# Designing a nanobody against a Salmonella DUF1311 protein

The target is the DUF1311 domain-containing protein from Salmonella enterica.

Target sequence: MKKALILCLMFSFSSMADQYSACIDKSDGVTSNIRDCDVQEMERLDHLLNKAYKHIINELKQNEQPEQVNRLKEAQRAWLKYRDANCGFIYSETGGTIDLLNGDGCIIEMTKDRAKQLEEFAEQYD

Starting nanobody, numbered sequentially along its chain: QVQLQESGGGLVQAGGSLTLSCAVSGLTLSDYAAGWFRQAPGKEREFVAAISRPGFIAYYTDSVKGRFTISRDNAKNTVFLQMNSLKPEDTAVYYCAAGEGSFLSLIRGDVDDAYWGQGTQVTVSS

Co-folded model of the target and the binder:
């Protein structure tokens, strides 16, 4: 990343990324502590996703595109169901405690990817 | 018509246990995150617990951690709250909720589109 971009992102993203990495470091590999960190990261990513989603919804409403509002709402509802089902498979893969961590990772990764996709859609209206 | 019906409340002595149930009709509960809230006399409604759609992630307010367990049985369209080691400050009307967002929306209080039950009274005597 360029140094000027890093300075701006350091105010927003650096402190957030540091929090998850620091939380994992403090976990000492204990599953319940790791899972607490995973929920905090899920909350951060969910906030980013919903911010982008609401931005797109508001722009579509301002542009009087109600059919597109409905399509995006339905897409997001379907995506949430898909994410939870897909990661539910991972959460049940072996029956052991590693499944809990792999499933948490699945939620984190899929939510991160969806947030990026919605942020890219939102850029069309800036 | 969507209906959430709580049951299992009542009068119990401090240190006792209760199991709350929330039977849901008019929607498929597995499509929704679920949670429990409570309202003590003269206080605002507060978050108690939330659970993800497949049931692998649960989150609790600090005052009930280790004492309460949220669970769901999607095949029976039912959410549960097991309450152990009850204290007089747990006295409240308990409400179940189902939300179209992630379970994190319930934790944040982003509940404008949530479905709510009518509530069940829990009274813990000292």
């Amino acid at each position: 990343m360029k140094k000027a971009l890093i300075l701006c992102l350091m105010f927003s993203f650096s402190s957030m990324a540091d929090q998850y990495s620091a939380c994992i470091d403090k976990s000492d590999g204990v599953t319940s502590n790791i899972r607490d960190c995973d929920v905090q990261e899920m909350e951060r990513l969910d906030h980013l996703l919903n911010k982008a989603y609401k931005h797109i919804i508001n722009e579509l409403k301002q542009n009087e595109q109600p059919e597109q509002v409905n399509r995006l709402k339905e897409a997001q509802r379907a995506w949430l169901k898909y994410r939870d089902a897909n990661c539910g498979f991972i959460y049940s893969e072996t029956g052991g405690t590693i499944d809990l961590l792999n499933g948490d990772g699945c939620i984190i990764e899929m939510t991160k990817d969806r947030a990026k996709q919605l942020e890219e859609f939102a850029e069309q209206y800036d | 018509q969507v209906q959430l019906q709580e049951s299992g409340g009542g009068l119990v002595q401090a240190g006792g246990s209760l199991t709350l149930s929330c039977a849901v009709s008019g929607l498929t509960l597995s499509d929704y995150a679920a949670g429990w809230f409570r309202q003590a006399p003269g206080k605002e409604r507060e978050f108690v617990a939330a659970i993800s759609r497949p049931g692998f992630i649960a989150y609790y307010t600090d005052s009930v951690k280790g004492r309460f367990t949220i669970s769901r049985d999607n095949a029976k369209n039912t959410v549960f709250l097991q309450m152990n080691s009850l204290k007089p400050e747990d006295t409240a009307v308990y409400y179940c909720a189902a939300g179209e967002g992630s379970f994190l929306s319930l934790i944040r209080g982003d509940v404008d589109d949530a479905y709510w039950g009518q509530g069940t009274q829990v009274t813990v005597s000292s």

All structures and binding effects here come from computation rather than measurement.

## CDR2 and CDR3 against the target's helices

What does P54V, a swap in the binder's CDR2, do to binding?

Prediction: Essentially nothing, so the starting design remains the baseline. Pro54 rests against target Asp84, while valine only grazes target Asp84 and Gly88, suggesting that the proline's packing contributes little.

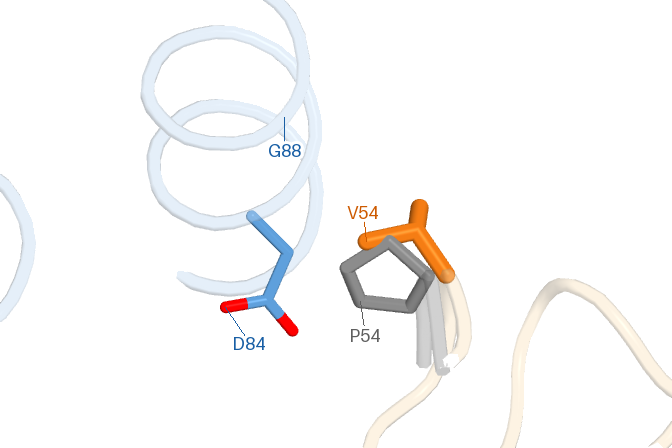
P54V near target Asp84 and Gly88, with the old side chain gray, the new one orange and target residues blue. In every panel, a dashed line is a polar contact in that particular model; the discussion ignores those that don't recur across predictions.

What happens next door with R53I?

Prediction: Binding is about level in silico, and the baseline stands. Arg53's salt bridge to target Asp84 gives way to isoleucine packing against target Lys81. The pose shifts, and new contacts, including a hydrogen bond from binder Ser102 to target Arg83, may offset the losses.

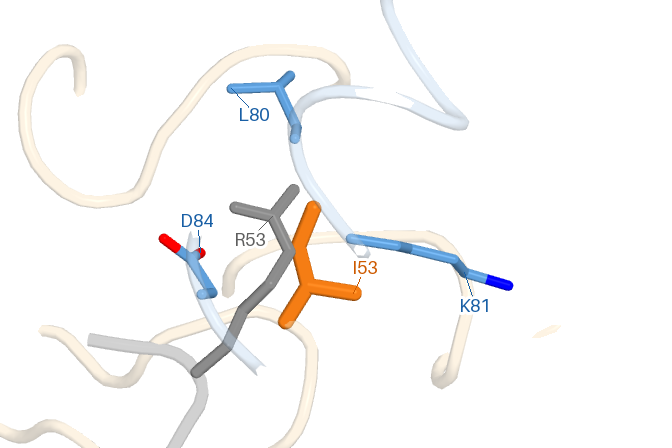
R53I beside target Leu80, Lys81 and Asp84.

How does F56L+E100V+G101W+S105I, spanning CDR2 and CDR3, fare?

Prediction: It underperforms in silico and is dropped. In the baseline, binder Phe56 lies against target Tyr91, and binder Glu100 pairs with target Arg77. Replacing either could be costly, but no reliable pose emerges, and no single swap can be blamed.

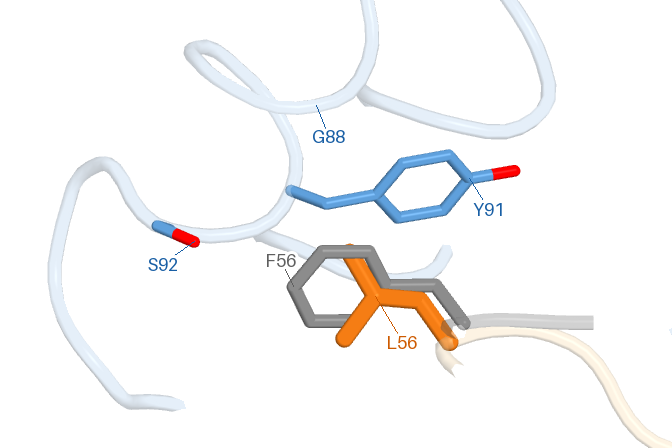
F56L with target Gly88, Tyr91 and Ser92.

Does removing one hydroxyl from CDR3, through S102A, matter?

Prediction: The swap is predicted to weaken binding, so serine stays. Ser102 only brushes target Asp46, Leu80 and Arg83. Its hydroxyl may suit those partly charged surroundings, though the variant yields no trustworthy pose to confirm this.

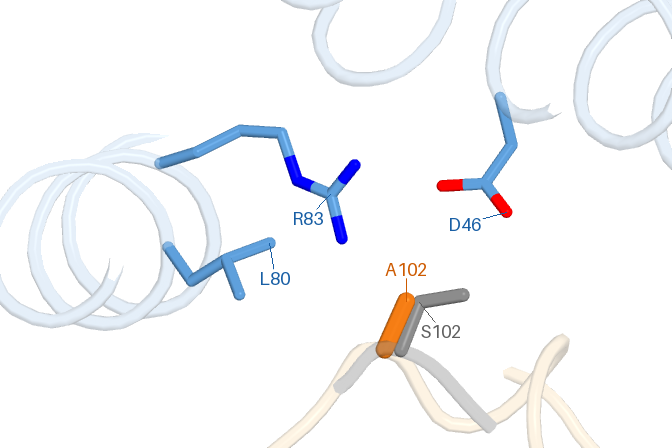
S102A among target Asp46, Leu80 and Arg83.

What about shortening a CDR2 side chain with I57V?

Prediction: Predicted binding is stronger, and this becomes the baseline. Valine keeps isoleucine's contacts with target Met42 and Tyr91, while binder Phe56 now meets target Gly88. The smaller side chain perhaps lets the loop settle more comfortably.

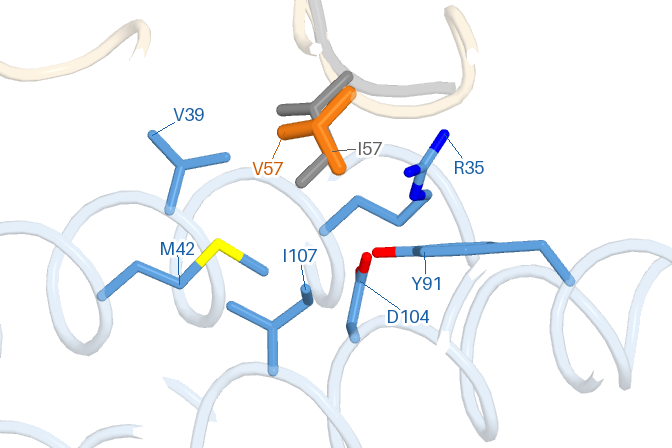
I57V amid target residues including Met42, Tyr91 and Asp104.

Where does D31E+R53H+P54I+S102A, a round touching all three CDRs, lead?

Prediction: Predicted binding is far weaker, and the baseline is unchanged. The swaps alter binder Asp31, which touches target Lys81, and binder Arg53 and Pro54, which both meet target Asp84. S102A already underperforms alone, but without a dependable pose the loss cannot be apportioned.

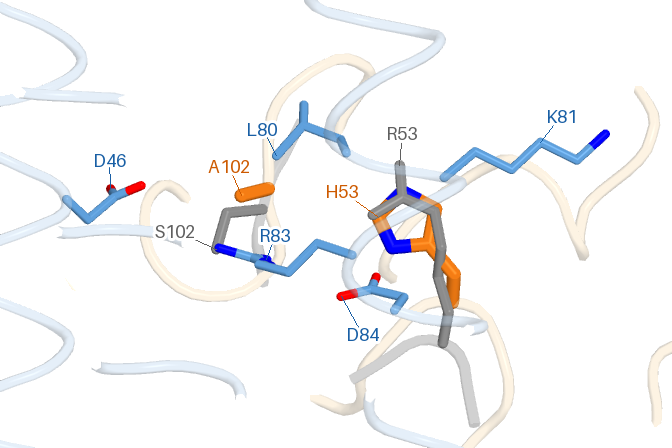
R53H and S102A with target Asp46, Leu80, Lys81, Arg83 and Asp84.

## Around the tip of CDR2

How does the loop respond to a polar residue, with P54N?

Prediction: The swap is predicted to strengthen binding greatly, and it is carried forward. Where proline simply leans on target Asp84, asparagine hydrogen-bonds to that residue's backbone, something neither a proline nor a valine side chain can do. Binder Ser102 also gains a hydrogen bond to target Asp46, so the benefit may extend to CDR3.

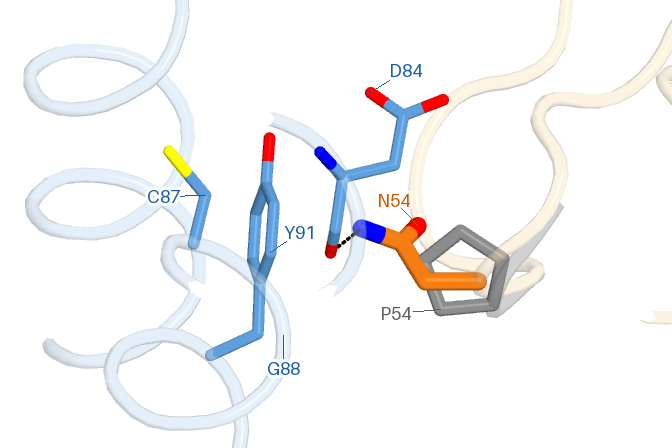
P54N near target Asp84, Cys87, Gly88 and Tyr91.

And what comes of V57N?

Prediction: It outperforms the baseline in silico and replaces it. Asparagine preserves valine's packing against target Met42 and adds a hydrogen bond to target Tyr91. A compact amide seems to suit a site offering both a nonpolar surface and a polar partner.

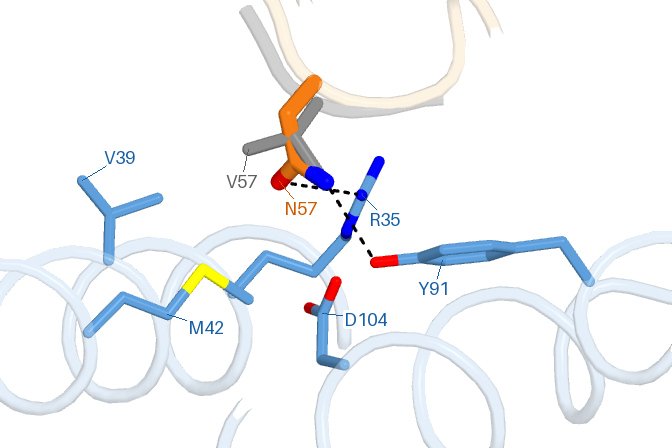
V57N with target Arg35, Val39, Met42, Tyr91 and Asp104.

What if a ring becomes an acid, as in F56D?

Prediction: Predicted binding is weaker, and Phe56 stays. Phenylalanine sits against target Tyr91 while its backbone hydrogen-bonds to target Arg35; aspartate merely skims target Gly88. The pose moves and binder Arg53 loses its salt bridge to target Asp84, suggesting that the ring helps seat the loop.

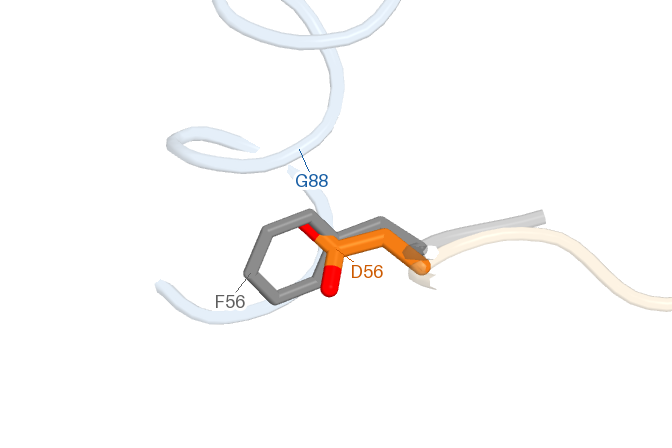
F56D near target Gly88, with the old binder laid onto the new pose.

What is the combined effect of F56L+N57G+Y59R in CDR2 and G101S in CDR3?

Prediction: This round underperforms by a wide margin in silico and is set aside. Leu56 and Gly57 lose their predecessors' contacts with target Arg35, Met42 and Tyr91, while Arg59, like tyrosine, hardly reaches target Val39. Binder Ser101 hydrogen-bonds to target Asn50, but the shifted pose lacks binder Arg53's salt bridge. A loosened CDR2 is a plausible cause, though no swap is isolated.

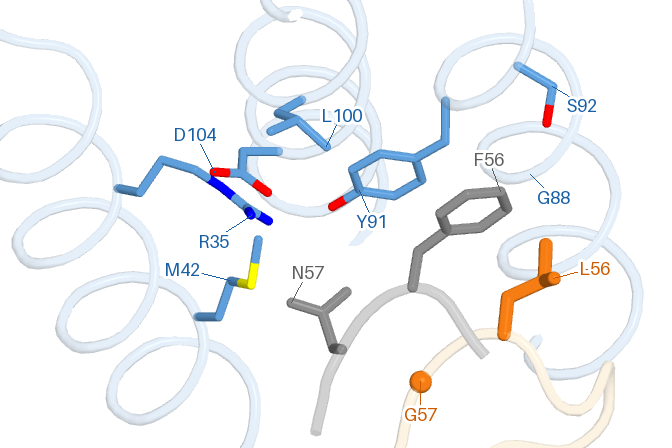
F56L and N57G amid target residues including Arg35, Met42 and Tyr91.

## CDR3 along the helix bearing target Met42

How does the CDR3 swap L104Y affect binding?

Prediction: It is predicted to weaken binding sharply, and it is discarded. Tyrosine retains leucine's packing against target Met42, Glu43 and Asp46, and adds a hydrogen bond to the backbone of target Val39. These contacts do not explain the loss.

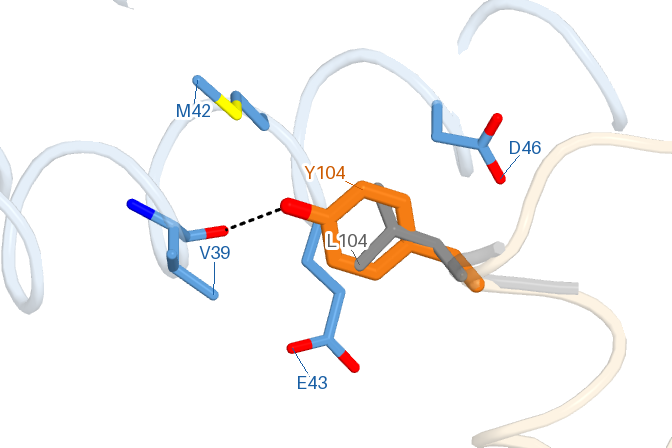
L104Y against target Val39, Met42, Glu43 and Asp46.

What does L104F do at the same position?

Prediction: Phenylalanine outperforms leucine in silico and joins the baseline. It covers the same target residues and extends to Val39, although binder Asp31 loses a salt bridge to target Lys81. Since tyrosine differs only by its hydroxyl, the site appears to welcome a ring but not that extra polar group.

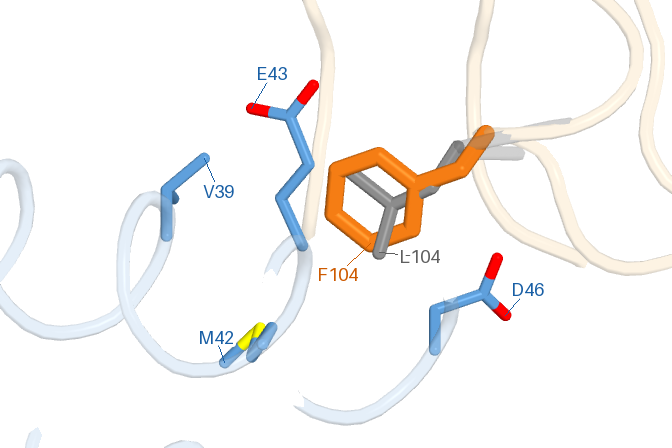
L104F against target Val39, Met42, Glu43 and Asp46.

## The margins of the interface

What follows from A58T in CDR2?

Prediction: Computed binding is effectively unchanged, and the swap is not kept. Neither alanine nor threonine makes lasting contact with the target, which fits that result.

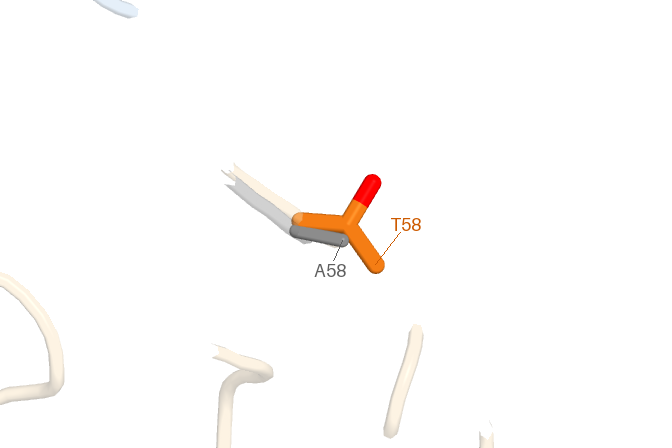
A58T, with no target residue close enough to draw.

How does A34M+A58T+L106F+I107V, spread over the three CDRs, compare?

Prediction: Together they are predicted to strengthen binding, and all four enter the baseline. None of the old residues steadily engages the target, and of the new ones only Val107 grazes it, at Glu43. The gains appear elsewhere: binder Phe56 reaches target Leu100, and binder Tyr59 meets target Val39 and hydrogen-bonds to target Glu43. The effect may come through loop shape, with no one swap earning the credit.

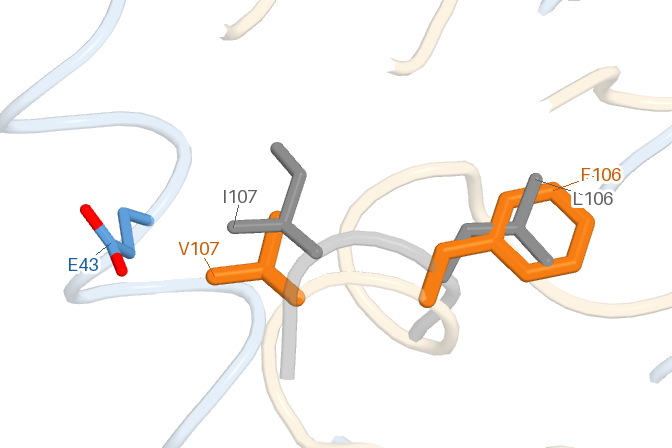
I107V and L106F, shown with target Glu43.

## CDR2 beside target Asp84

What does reversing a charge with R53E bring?

Prediction: Predicted binding is much weaker, so arginine remains. Arg53 lies along target Leu80, Lys81 and Asp84, forming a salt bridge with the last. Glutamate instead puts a negative charge beside that acid, and binder Asp113 loses its salt bridge to target Arg77. Because isoleucine is tolerated on the starting design, repulsion may matter more than the missing arginine.

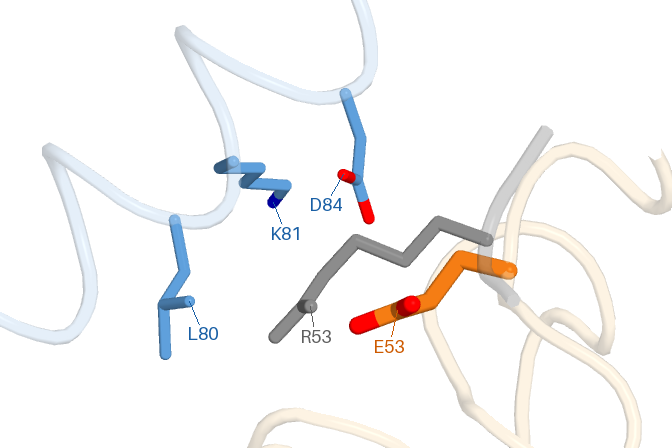
R53E beside target Leu80, Lys81 and Asp84.

## The whole interface

The best design carries A34M+P54N+I57N+A58T+L104F+L106F+I107V. Its predicted binding is far stronger than the starting nanobody's, and its interface is modelled with confidence.

Final sequence: QVQLQESGGGLVQAGGSLTLSCAVSGLTLSDYAMGWFRQAPGKEREFVAAISRNGFNTYYTDSVKGRFTISRDNAKNTVFLQMNSLKPEDTAVYYCAAGEGSFFSFVRGDVDDAYWGQGTQVTVSS

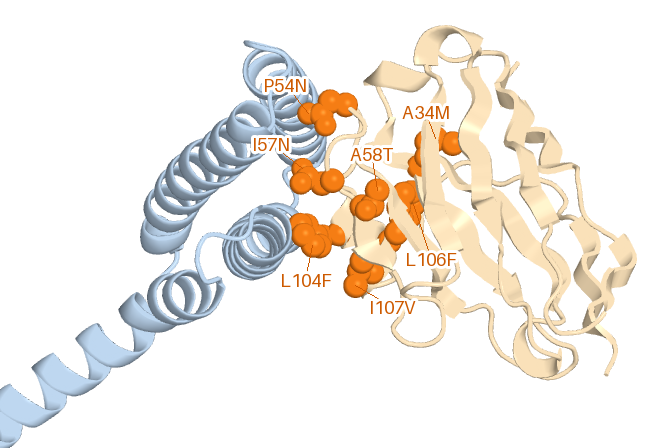
The final complex, with the target pale blue, the binder pale orange and side chains that differ from the start as orange spheres.

In the binder's CDR2, the predictions favor compact hydrogen-bonding residues around an aromatic one: Asn54 for the backbone of target Asp84, Asn57 for target Tyr91 and Asp104, and Phe56 against target Tyr91 and Leu100. In CDR3, they favor a hydroxyl at 102 for target Asp46 and a nonpolar ring at 104 over target Val39, Met42, Glu43 and Asp46.

Complementary charges complete the modelled interface. Binder Arg53 and Arg108 pair with target Asp84 and Asp46 respectively, binder Glu100 and Asp113 with target Arg77, and binder Asp110 with target Lys54. The predictions argue against glutamate at binder position 53, aspartate at 56, alanine at 102 and tyrosine at 104.